# Side-chain preferences of a nanobody modelled against a topoisomerase C-terminal repeat-containing protein

The target was a topoisomerase C-terminal repeat-containing protein from Erysipelotrichaceae, or possibly one domain of it, with the sequence: MKNDSKLGVCPLCGNDVINSMYSWYCVENGRSCDFKLPHSIPHGFGDKRKLIRLEEEEARALIEGGSIVRELVSKTGTPYKARLKLSIREDAAGHHWSNLKWDSFAD

The starting binder was a nanobody (VHH) with the sequence: EVQLVESGGGVVQPGGSLRLSCAASGFTVSDQAMYWYRQAAGIERELIASIYGRVGSDYVKSVKGRFTISRDNSENTMYLQMNSLRAEDTGLYYCAKRRPRSSAPRPRGGRIYLYWGQGTLVTVSS

Here is the predicted structure of the unmutated complex.
């Protein structure tokens, strides 16, 4: 049906994930699901948090359990490459939040 | 149509291990969020482990490092491997899956979107 707009399969409910202006989201968002992946997603801690802009192919890899490679900066300011994966957390109210987590060093 | 059937509970000594199974029907486990909850007597059910499609899993602090959630897609079954069991792990263990829709009022705890199994009892005692 909307093959050009489908990113992939929602990791929460299995329905389609589609693109919008600021995020990829499950078609059931606001009803039976709340999965959303922002196009620009924060990574890091405290004042060092930075937005990572995701390309469509990167977002697709992430929802399938794969990784993306990014150059990050250590606590001491040294650049390094890392593989990042999608991480989903559930808050006390049952709402789900998408984040990136460090997975491994990349060459 | 969705059914979840837990099994594998039993009586075990502290330090022991059990593996719980959650046989699912009416949906495919491989691409959906699924959960393990437990309930001790007189206490509300608590989430202890989650697995999110192909993305990965998450655990509450009290079980992290001791319990492992997994699934076998060919058997359409989710598992909970429980190691280093303690007396406080005693309770009814439920598997759960998100419902495709909900219009229910918000209950205490906010977990209105779940299908539940009937539970399997785990007793950790000497």
């Amino acid at each position: 049906m909307k093959n050009d707009s489908k990113l992939g399969v929602c990791p929460l409910c299995g329905n389609d994930v589609i693109n919008s202006m600021y995020s990829w989201y499950c078609v059931e968002n606001g009803r039976s699901c709340d999965f959303k992946l922002p196009h620009s997603i924060p990574h890091g801690f405290g004042d060092k948090r930075k937005l990572i802009r995701l390309e469509e192919e990167e977002a697709r890899a992430l929802i399938e359990g794969g990784s993306i490679v990014r150059e990050l900066v250590s606590k001491t300011g040294t650049p390094y490459k890392a593989r990042l994966k999608l991480s989903i957390r559930e808050d006390a109210a049952g709402h789900h939040w998408s984040n990136l987590k460090w997975d491994s060093f990349a060459d | 149509e969705v059914q979840l059937v837990e099994s594998g509970g039993g009586v075990v000594q502290p330090g022991g291990s059990l593996r719980l199974s959650c046989a699912a029907s009416g949906f495919t486990v491989s691409d959906q969020a699924m959960y393990w909850y437990r309930q001790a007597a007189g206490i509300e059910r608590e989430l202890i482990a989650s697995i999110y499609g192909r993305v990965g899993s998450d655990y509450v602090k009290s079980v992290k490092g001791r319990f492992t959630i997994s699934r076998d897609n060919s058997e359409n079954t989710m598992y909970l491997q429980m190691n280093s069991l303690r007396a406080e792990d005693t309770g009814l263990y439920y598997c759960a899956k998100r419902r495709p829709r909900s219009s229910a009022p918000r209950p205490r705890g906010g977990r209105i979107y779940l299908y539940w199994g009937q539970g399997t009892l785990v007793t950790v005692s000497s």

The site consisted mainly of target strands and loops. Pro11, Leu12, Cys13, Ile63 and Ile88 offered nonpolar surface, while Asn15 and the stretches from Glu28 to Asp34 and Arg89 to His96 offered polar and charged groups. The nanobody approached with all three complementarity-determining regions (CDRs). Numbering is sequential along each chain and follows no antibody scheme, and residues below belong to the binder unless assigned to the target.

All structures and effects on binding were computed, not measured. Each design was made from the running best and compared with it.

## 1. Asp31 to Trp

Changing Asp31 to Trp in CDR1 left the ranking about the same, and the starting design remained the running best. Both side chains rested against target Val9. The indole offered much more nonpolar surface than the carboxylate but found no additional partner.

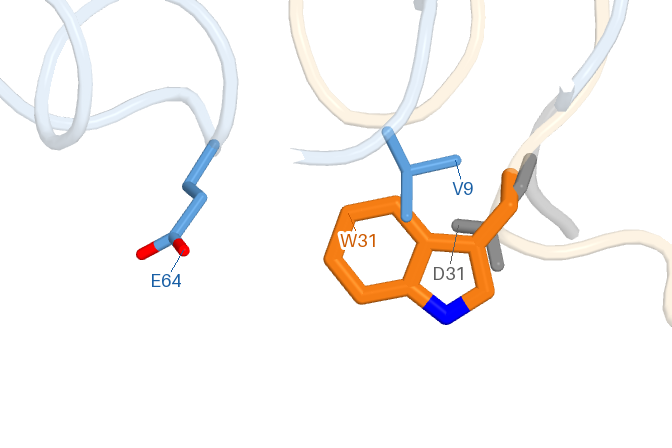
Asp31 to Trp beside target Val9 and Glu64, with the old side chain in gray, the new one in orange and target residues in blue. Throughout, dashed lines are the polar contacts of just the one model drawn; a bond that most other predictions lack is treated as absent in the text.

## 2. Gly53 to Ile

The mutation of Gly53 to Ile in CDR2 was predicted to strengthen binding and was carried forward. Glycine had formed a backbone-to-backbone hydrogen bond with target Pro11. Isoleucine kept that bond and also lay against the proline, so added nonpolar contact probably contributed to the gain. Elsewhere, Leu47, Asp58 and Arg106 gained contacts with target Glu90, Arg89 and Asp34, respectively.

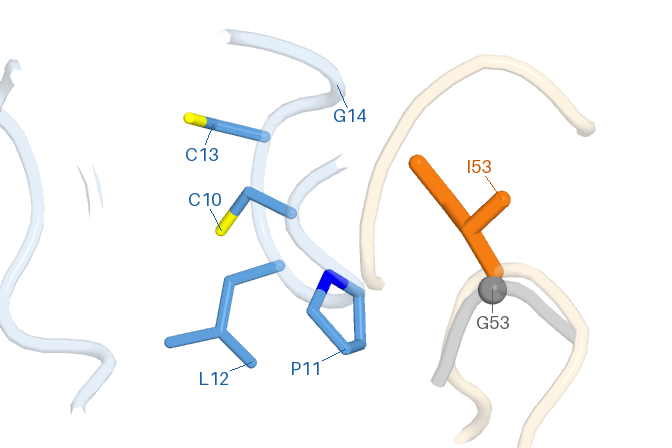
Gly53 to Ile, with the target segment from Cys10 through Gly14.

## 3. Arg101 to Thr

Mutating Arg101 to Thr in CDR3 was computed to be roughly neutral and was not retained. Arginine had no consistent partner in this background, and threonine only grazed target Arg31 and Ser32. Arg106 lost its close contact with target Asp34 at no evident cost.

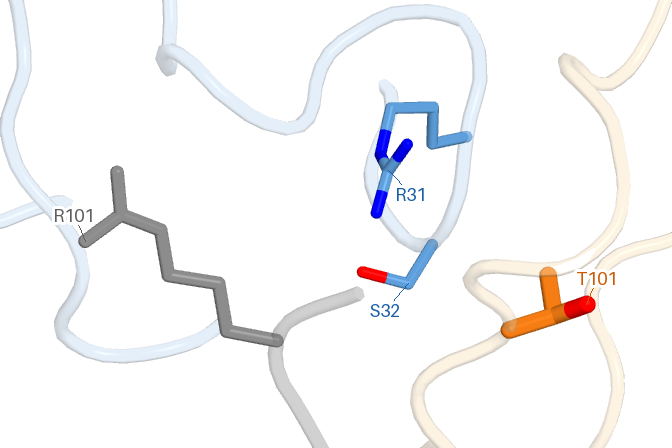
Arg101 to Thr near target Arg31 and Ser32, with the old binder superimposed on the new pose.

## 4. Ala33 to Trp and Pro105 to Glu

The design combining Ala33 to Trp in CDR1 with Pro105 to Glu in CDR3 ranked far lower and was discarded. Alanine had nestled against target Leu12, their backbones hydrogen bonded, while proline had brushed target Gly30 and Arg31. The mutant could not be placed reliably on the target. An indole may have been too large for so close a backbone approach, but the two mutations were not separated.

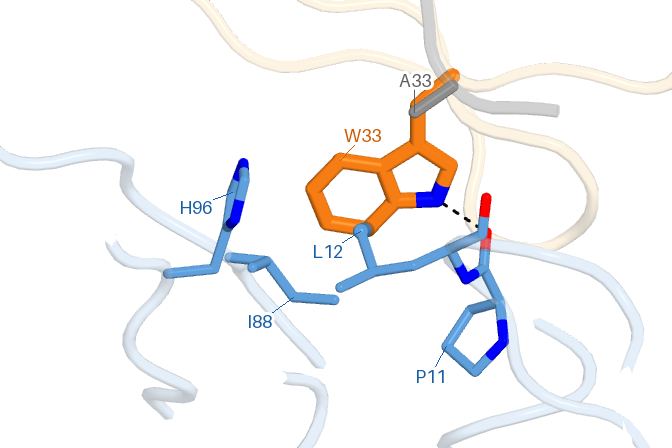
Ala33 to Trp, with target Pro11, Leu12, Ile88 and His96.

## 5. Tyr35 to Asn and Arg54 to Tyr

Together, Tyr35 to Asn in CDR1 and Arg54 to Tyr in CDR2 made little difference to predicted binding, and neither was kept. Tyr35 had hydrogen bonded to target His96, whereas the shorter asparagine only skimmed target Glu90. Tyr54 lay against target Glu64, as arginine had. Ile53 gained contact with target Val9, but Asp58 left target Arg89 and Arg106 lost its salt bridge to target Asp34. Gains and losses may have offset each other.

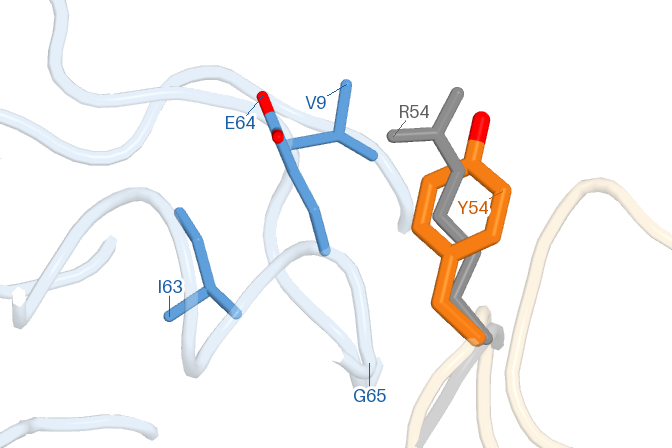
Arg54 to Tyr, with target Val9, Ile63, Glu64 and Gly65.

## 6. Pro100 to Thr

Changing Pro100 to Thr in CDR3 was computed to be favorable and gave a new running best. Proline had held no steady contact in the preceding running best, whereas threonine made a backbone hydrogen bond to target Asn15. Nearby, Ser102 gained a backbone hydrogen bond to target Glu28 and contact with target Arg31, although Arg106 lost close contact with target Asp34. Proline restricts backbone geometry, so its removal may have let the loop settle against these polar residues.

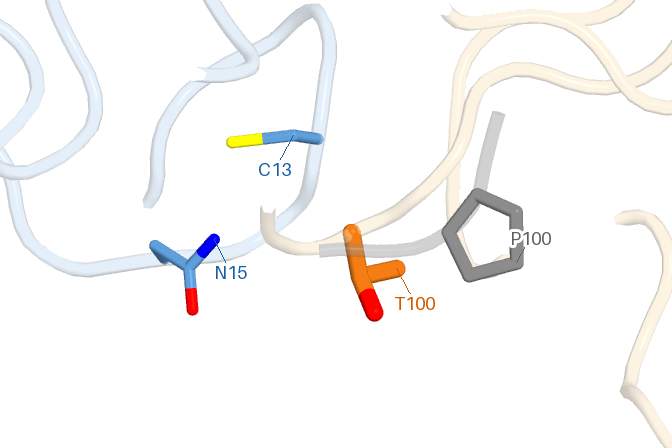
Pro100 to Thr beside target Cys13 and Asn15.

## 7. Tyr52 to Leu

The mutation of Tyr52 to Leu in CDR2 was predicted to weaken binding greatly and was rejected. Tyrosine had spanned target Leu12, Ile88 and His96, whereas leucine reached target Pro11 and Ile88. Tyr35 also lost its hydrogen bond to target His96, and Val55 and Asp58 parted from target Ile88 and Arg89, respectively. New contacts, including hydrogen bonds to target Ser87 and Glu90, did not compensate. Hydrophobicity alone seemed a poor substitute for the broad aromatic ring.

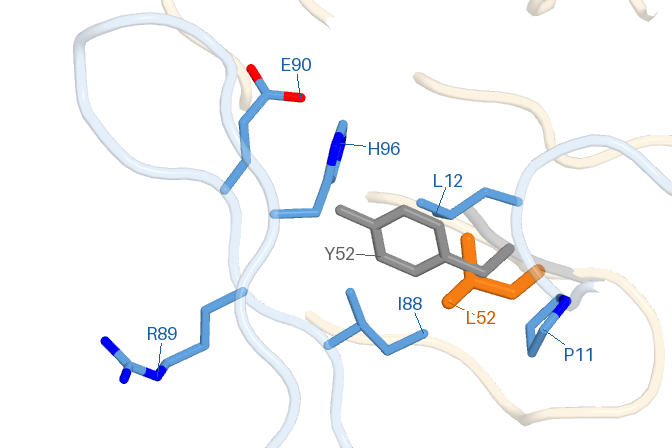
Tyr52 to Leu, with target residues including Pro11, Leu12, Ile88 and His96.

## 8. Arg54 to Ser and Arg98 to Lys

Pairing Arg54 to Ser in CDR2 with Arg98 to Lys in CDR3 gave about the same rank, so the running best stood. Serine preserved the contact with target Glu64. Arg98 had lain along target Leu12 and Cys13 and hydrogen bonded to the backbone of target Ser32. Lysine instead formed a salt bridge with target Glu90, as did Arg111. Meanwhile, Thr100 met target Cys13 and Arg101 bonded to target Ser32, perhaps replacing what Arg98 had supplied.

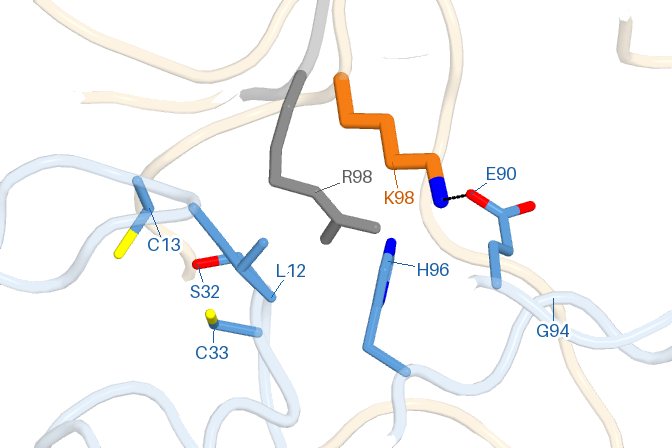
Arg98 to Lys, with target residues including Leu12, Cys13, Ser32 and Glu90.

## 9. Tyr52 to Thr

With Tyr52 changed to Thr, the design ranked lower, and tyrosine was retained. The small side chain met target Pro11 but gave up target Leu12, Ile88 and His96. Arg101 and Arg106 gained hydrogen bonds to target Ser32 and Cys33, respectively, which may have limited the damage. As with leucine, the result suggested that the position needed the reach of tyrosine.

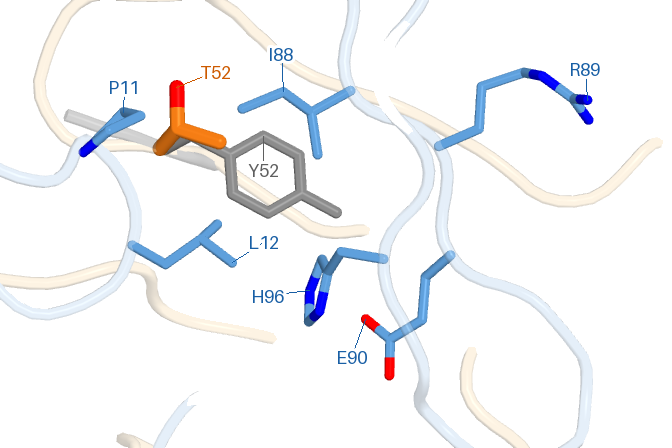
Tyr52 to Thr, with target residues including Pro11, Leu12, Ile88 and His96.

## 10. Arg101 to Tyr

Mutating Arg101 to Tyr was computed to be unfavorable and was not carried forward. Arginine had lightly touched target Glu28 and Ser32, and tyrosine only grazed the latter. The cost probably arose among the neighbors: Thr100 lost its backbone hydrogen bond to target Asn15, and Arg98 traded target Leu12 and Ser32 for a hydrogen bond to target His96. A new contact between Asp58 and target Ile88 did not make up the difference.

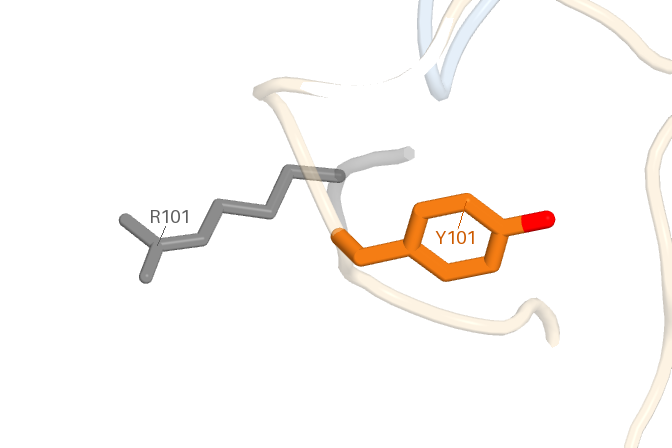
Arg101 to Tyr, with the old binder superimposed on the new pose and no target residue near enough to draw.

## 11. Gln32 to Val and Arg98 to Tyr

The combination of Gln32 to Val in CDR1 and Arg98 to Tyr was predicted to weaken binding and was dropped. Glutamine had rested on target Cys13, whereas valine scarcely reached target Leu12. Tyr98 covered target Leu12, Cys13, Cys33 and His96 but lacked arginine's hydrogen bond to target Ser32. Thr100 and Ser102 also lost their hold on target Asn15, Glu28 and Arg31. This design alone could not show which mutation was responsible.

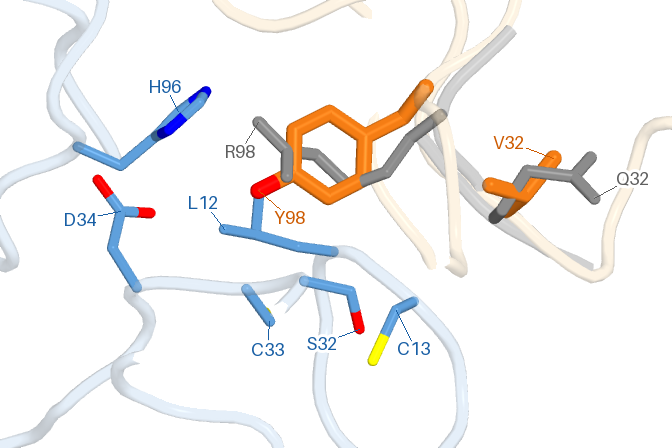
Arg98 to Tyr and Gln32 to Val, with target residues including Leu12, Cys13, Cys33 and His96.

## 12. Thr100 to Ser

Changing Thr100 to Ser had no appreciable effect on the ranking, and threonine stayed. The backbone hydrogen bond moved from target Asn15 to target Ser32, and Ser102 lost contact with target Arg31. Threonine's methyl group thus seemed dispensable, consistent with the earlier gain having come from removing proline.

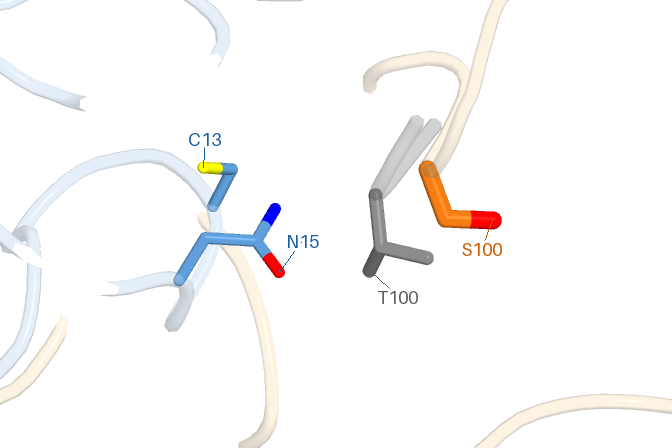
Thr100 to Ser beside target Cys13 and Asn15.

## 13. Ile53 to Phe

The design carrying Ile53 to Phe ranked lower and was set aside. Phenylalanine preserved both the backbone hydrogen bond and the nonpolar contact with target Pro11, and it also reached target Val9. Arg111 gained a salt bridge with target Glu90. These contacts did not explain the decline, although the smaller, branched isoleucine may simply have fitted better.

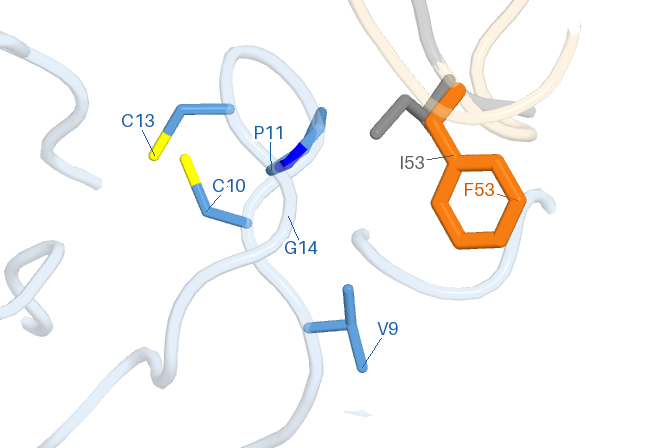
Ile53 to Phe, with target Val9, Cys10, Pro11, Cys13 and Gly14.

## 14. Arg98 to Tyr

On its own, Arg98 to Tyr was computed to be about neutral, leaving the running best unchanged. Tyrosine exchanged arginine's contacts with target Leu12, Cys13 and Ser32 for a hydrogen bond to target Glu90 and contact with target His96. Arg101 gained a backbone hydrogen bond to target Ser32, and Arg111 a salt bridge with target Glu90. The comparison implicated Gln32 to Val in the decline of design 11, at least alongside Tyr98.

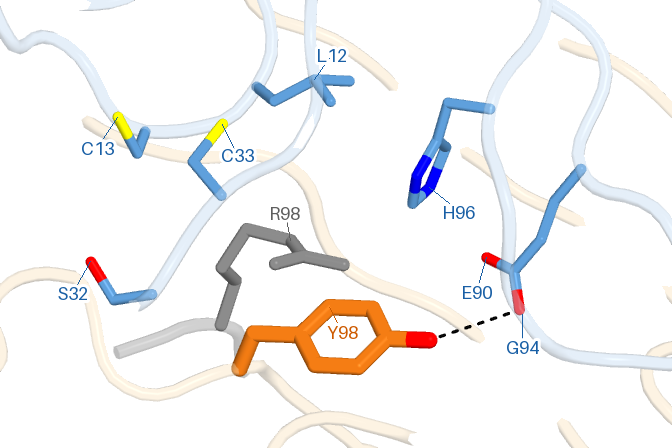
Arg98 to Tyr, with target residues including Leu12, Ser32, Glu90 and His96.

## 15. Arg101 to Gly

The mutation of Arg101 to Gly was predicted to weaken binding and was not adopted. Direct contact changed little, as glycine still brushed target Ser32, though no longer target Glu28. However, Thr100 and Ser102 lost their backbone hydrogen bonds to target Asn15 and Glu28, and Ser102 left target Arg31. Since tyrosine had also disturbed its neighbors, arginine may have supported the loop's conformation once Thr100 was present. The neutral result with Thr101 had come while Pro100 remained.

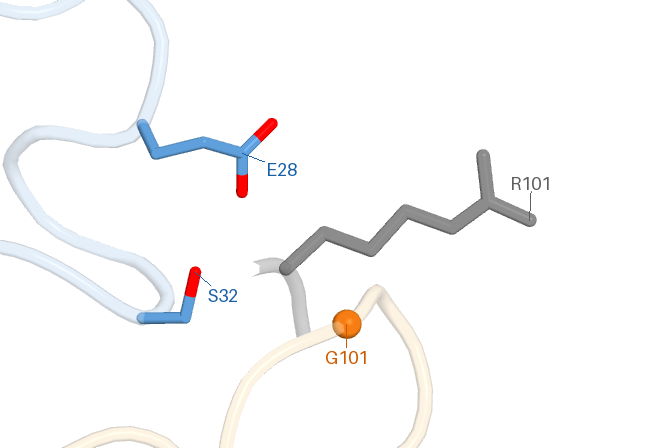
Arg101 to Gly near target Glu28 and Ser32.

## 16. Ile53 to Phe and Arg101 to Tyr

Combining Ile53 to Phe with Arg101 to Tyr was computed to be unfavorable, and neither was kept. Phenylalanine again added target Val9 to the contacts with target Pro11. In place of arginine's glancing contacts, Tyr101 lay against target Asn15 and hydrogen bonded to it, while Ser102 lost its bond to target Glu28. Each mutation had ranked lower alone, and the new interaction did not rescue the pair.

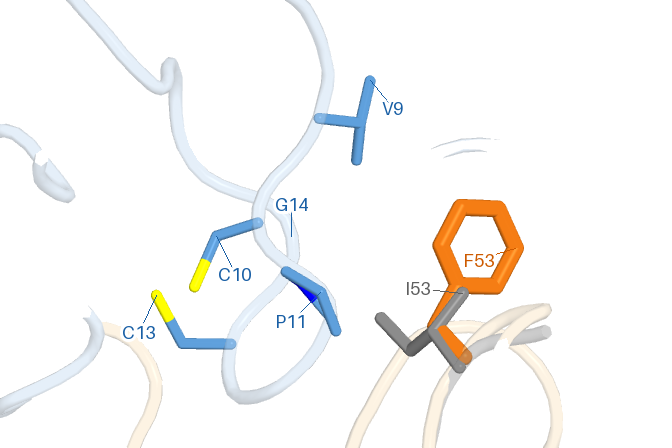
Ile53 to Phe in the double mutant, with target Val9, Cys10, Pro11, Cys13 and Gly14.

## 17. Arg108 to Thr

Changing Arg108 to Thr in CDR3 left predicted binding essentially unchanged, so arginine remained. It had lacked a stable partner, and threonine made only marginal contact with target His95. Framework Tyr37 gained a hydrogen bond to target Glu90 while Ser102 lost its bond to target Glu28, possibly an even exchange.

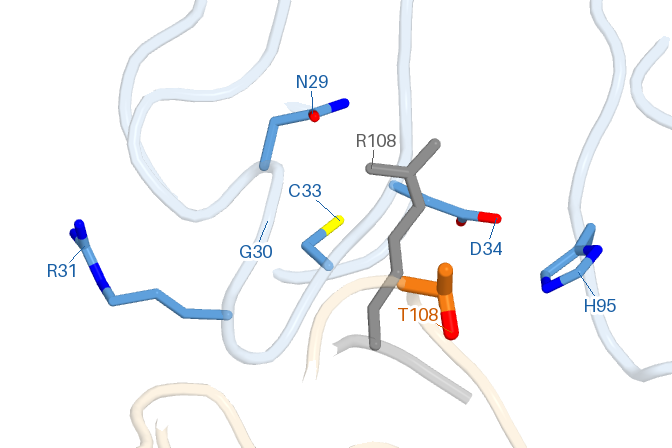
Arg108 to Thr, with target residues including Gly30, Arg31, Asp34 and His95.

## 18. Gln32 to Trp and Arg98 to Asn

The design with Gln32 to Trp and Arg98 to Asn ranked far lower and was discarded. Both original residues had touched target Cys13, and Arg98 had also engaged target Leu12 and Ser32. No dependable binding geometry emerged for the mutant. Enlarging one side chain while shortening the other may have disrupted this shared patch, but neither mutation could be blamed individually.

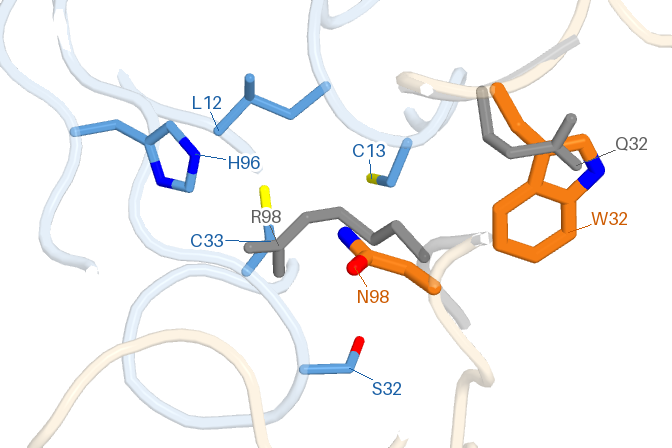
Arg98 to Asn and Gln32 to Trp, with target Leu12, Cys13, Ser32, Cys33 and His96.

## 19. Arg98 to Tyr and Gly110 to Thr

Arg98 to Tyr together with Gly110 to Thr, both in CDR3, ranked higher and became the running best. Tyr98 again left arginine's partners to hydrogen bond with target Glu90 and rest against target His96. Tyr37 also bonded to target Glu90, Thr100 met target Cys13, and Arg101 gained a backbone hydrogen bond to target Ser32. Because Tyr98 alone had been neutral, Thr110 appeared to make the difference in this background. Its own contacts did not explain why, since it only grazed target Ala93, as glycine had.

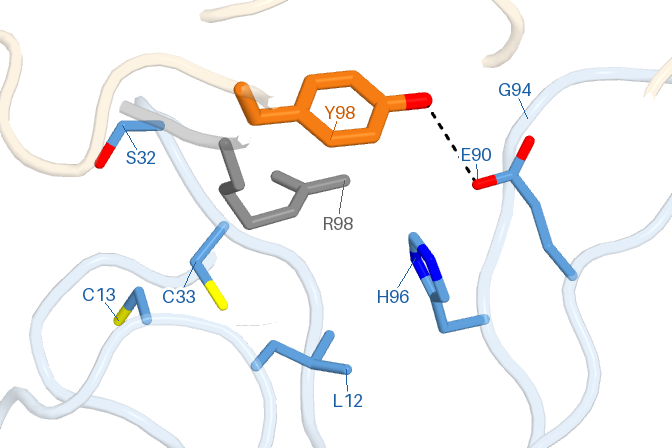
Arg98 to Tyr in the double mutant, with target residues including Cys13, Ser32, Glu90 and His96.

## The overall best design and the preferences of the site

The overall best design had the sequence: EVQLVESGGGVVQPGGSLRLSCAASGFTVSDQAMYWYRQAAGIERELIASIYIRVGSDYVKSVKGRFTISRDNSENTMYLQMNSLRAEDTGLYYCAKYRTRSSAPRPRGTRIYLYWGQGTLVTVSS

It carried Gly53 to Ile, Arg98 to Tyr, Pro100 to Thr and Gly110 to Thr. It ranked far higher than the start, and its interface was predicted with confidence.

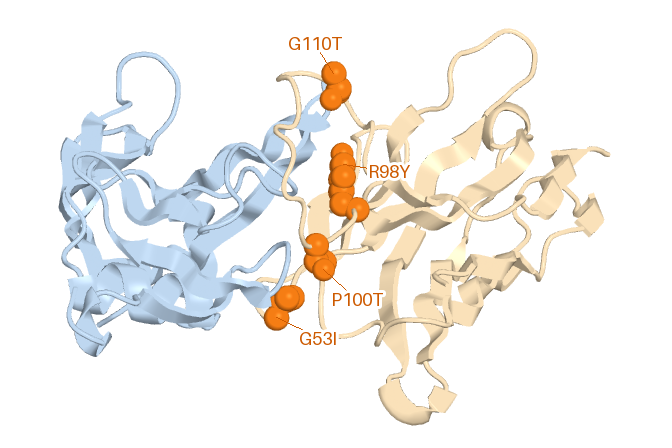
The whole final complex, with the target in pale blue, the binder in pale orange and side chains that differ from the start as orange spheres.

On the nonpolar part of the site, the predictions favored an aromatic Tyr52 across target Leu12, Ile88 and His96, and a branched Ile53 against target Pro11, supported by Val55. They were also consistent with keeping a small Ala33 against target Leu12 and Gln32 against target Cys13.

On the polar part, they favored threonine or serine at position 100 followed by Arg101, an arrangement that accompanied backbone hydrogen bonds from CDR3 to target Asn15, Glu28 or Ser32. Tyr98, facing target Glu90 and His96, was advantageous only when paired with Thr110. Positions 31, 54 and 108 appeared tolerant of the replacements tried.

The predictions argued against leucine or threonine at binder position 52, glycine or phenylalanine at 53, proline at 100, tyrosine or glycine at 101, and valine at 32 alongside Tyr98. Tryptophan at 32 or 33 was also suspect, although each was tried only in a pair. Overall, they favored side chains that fitted the surface and preserved their neighbors' hydrogen bonds over those that merely added bulk or contacts.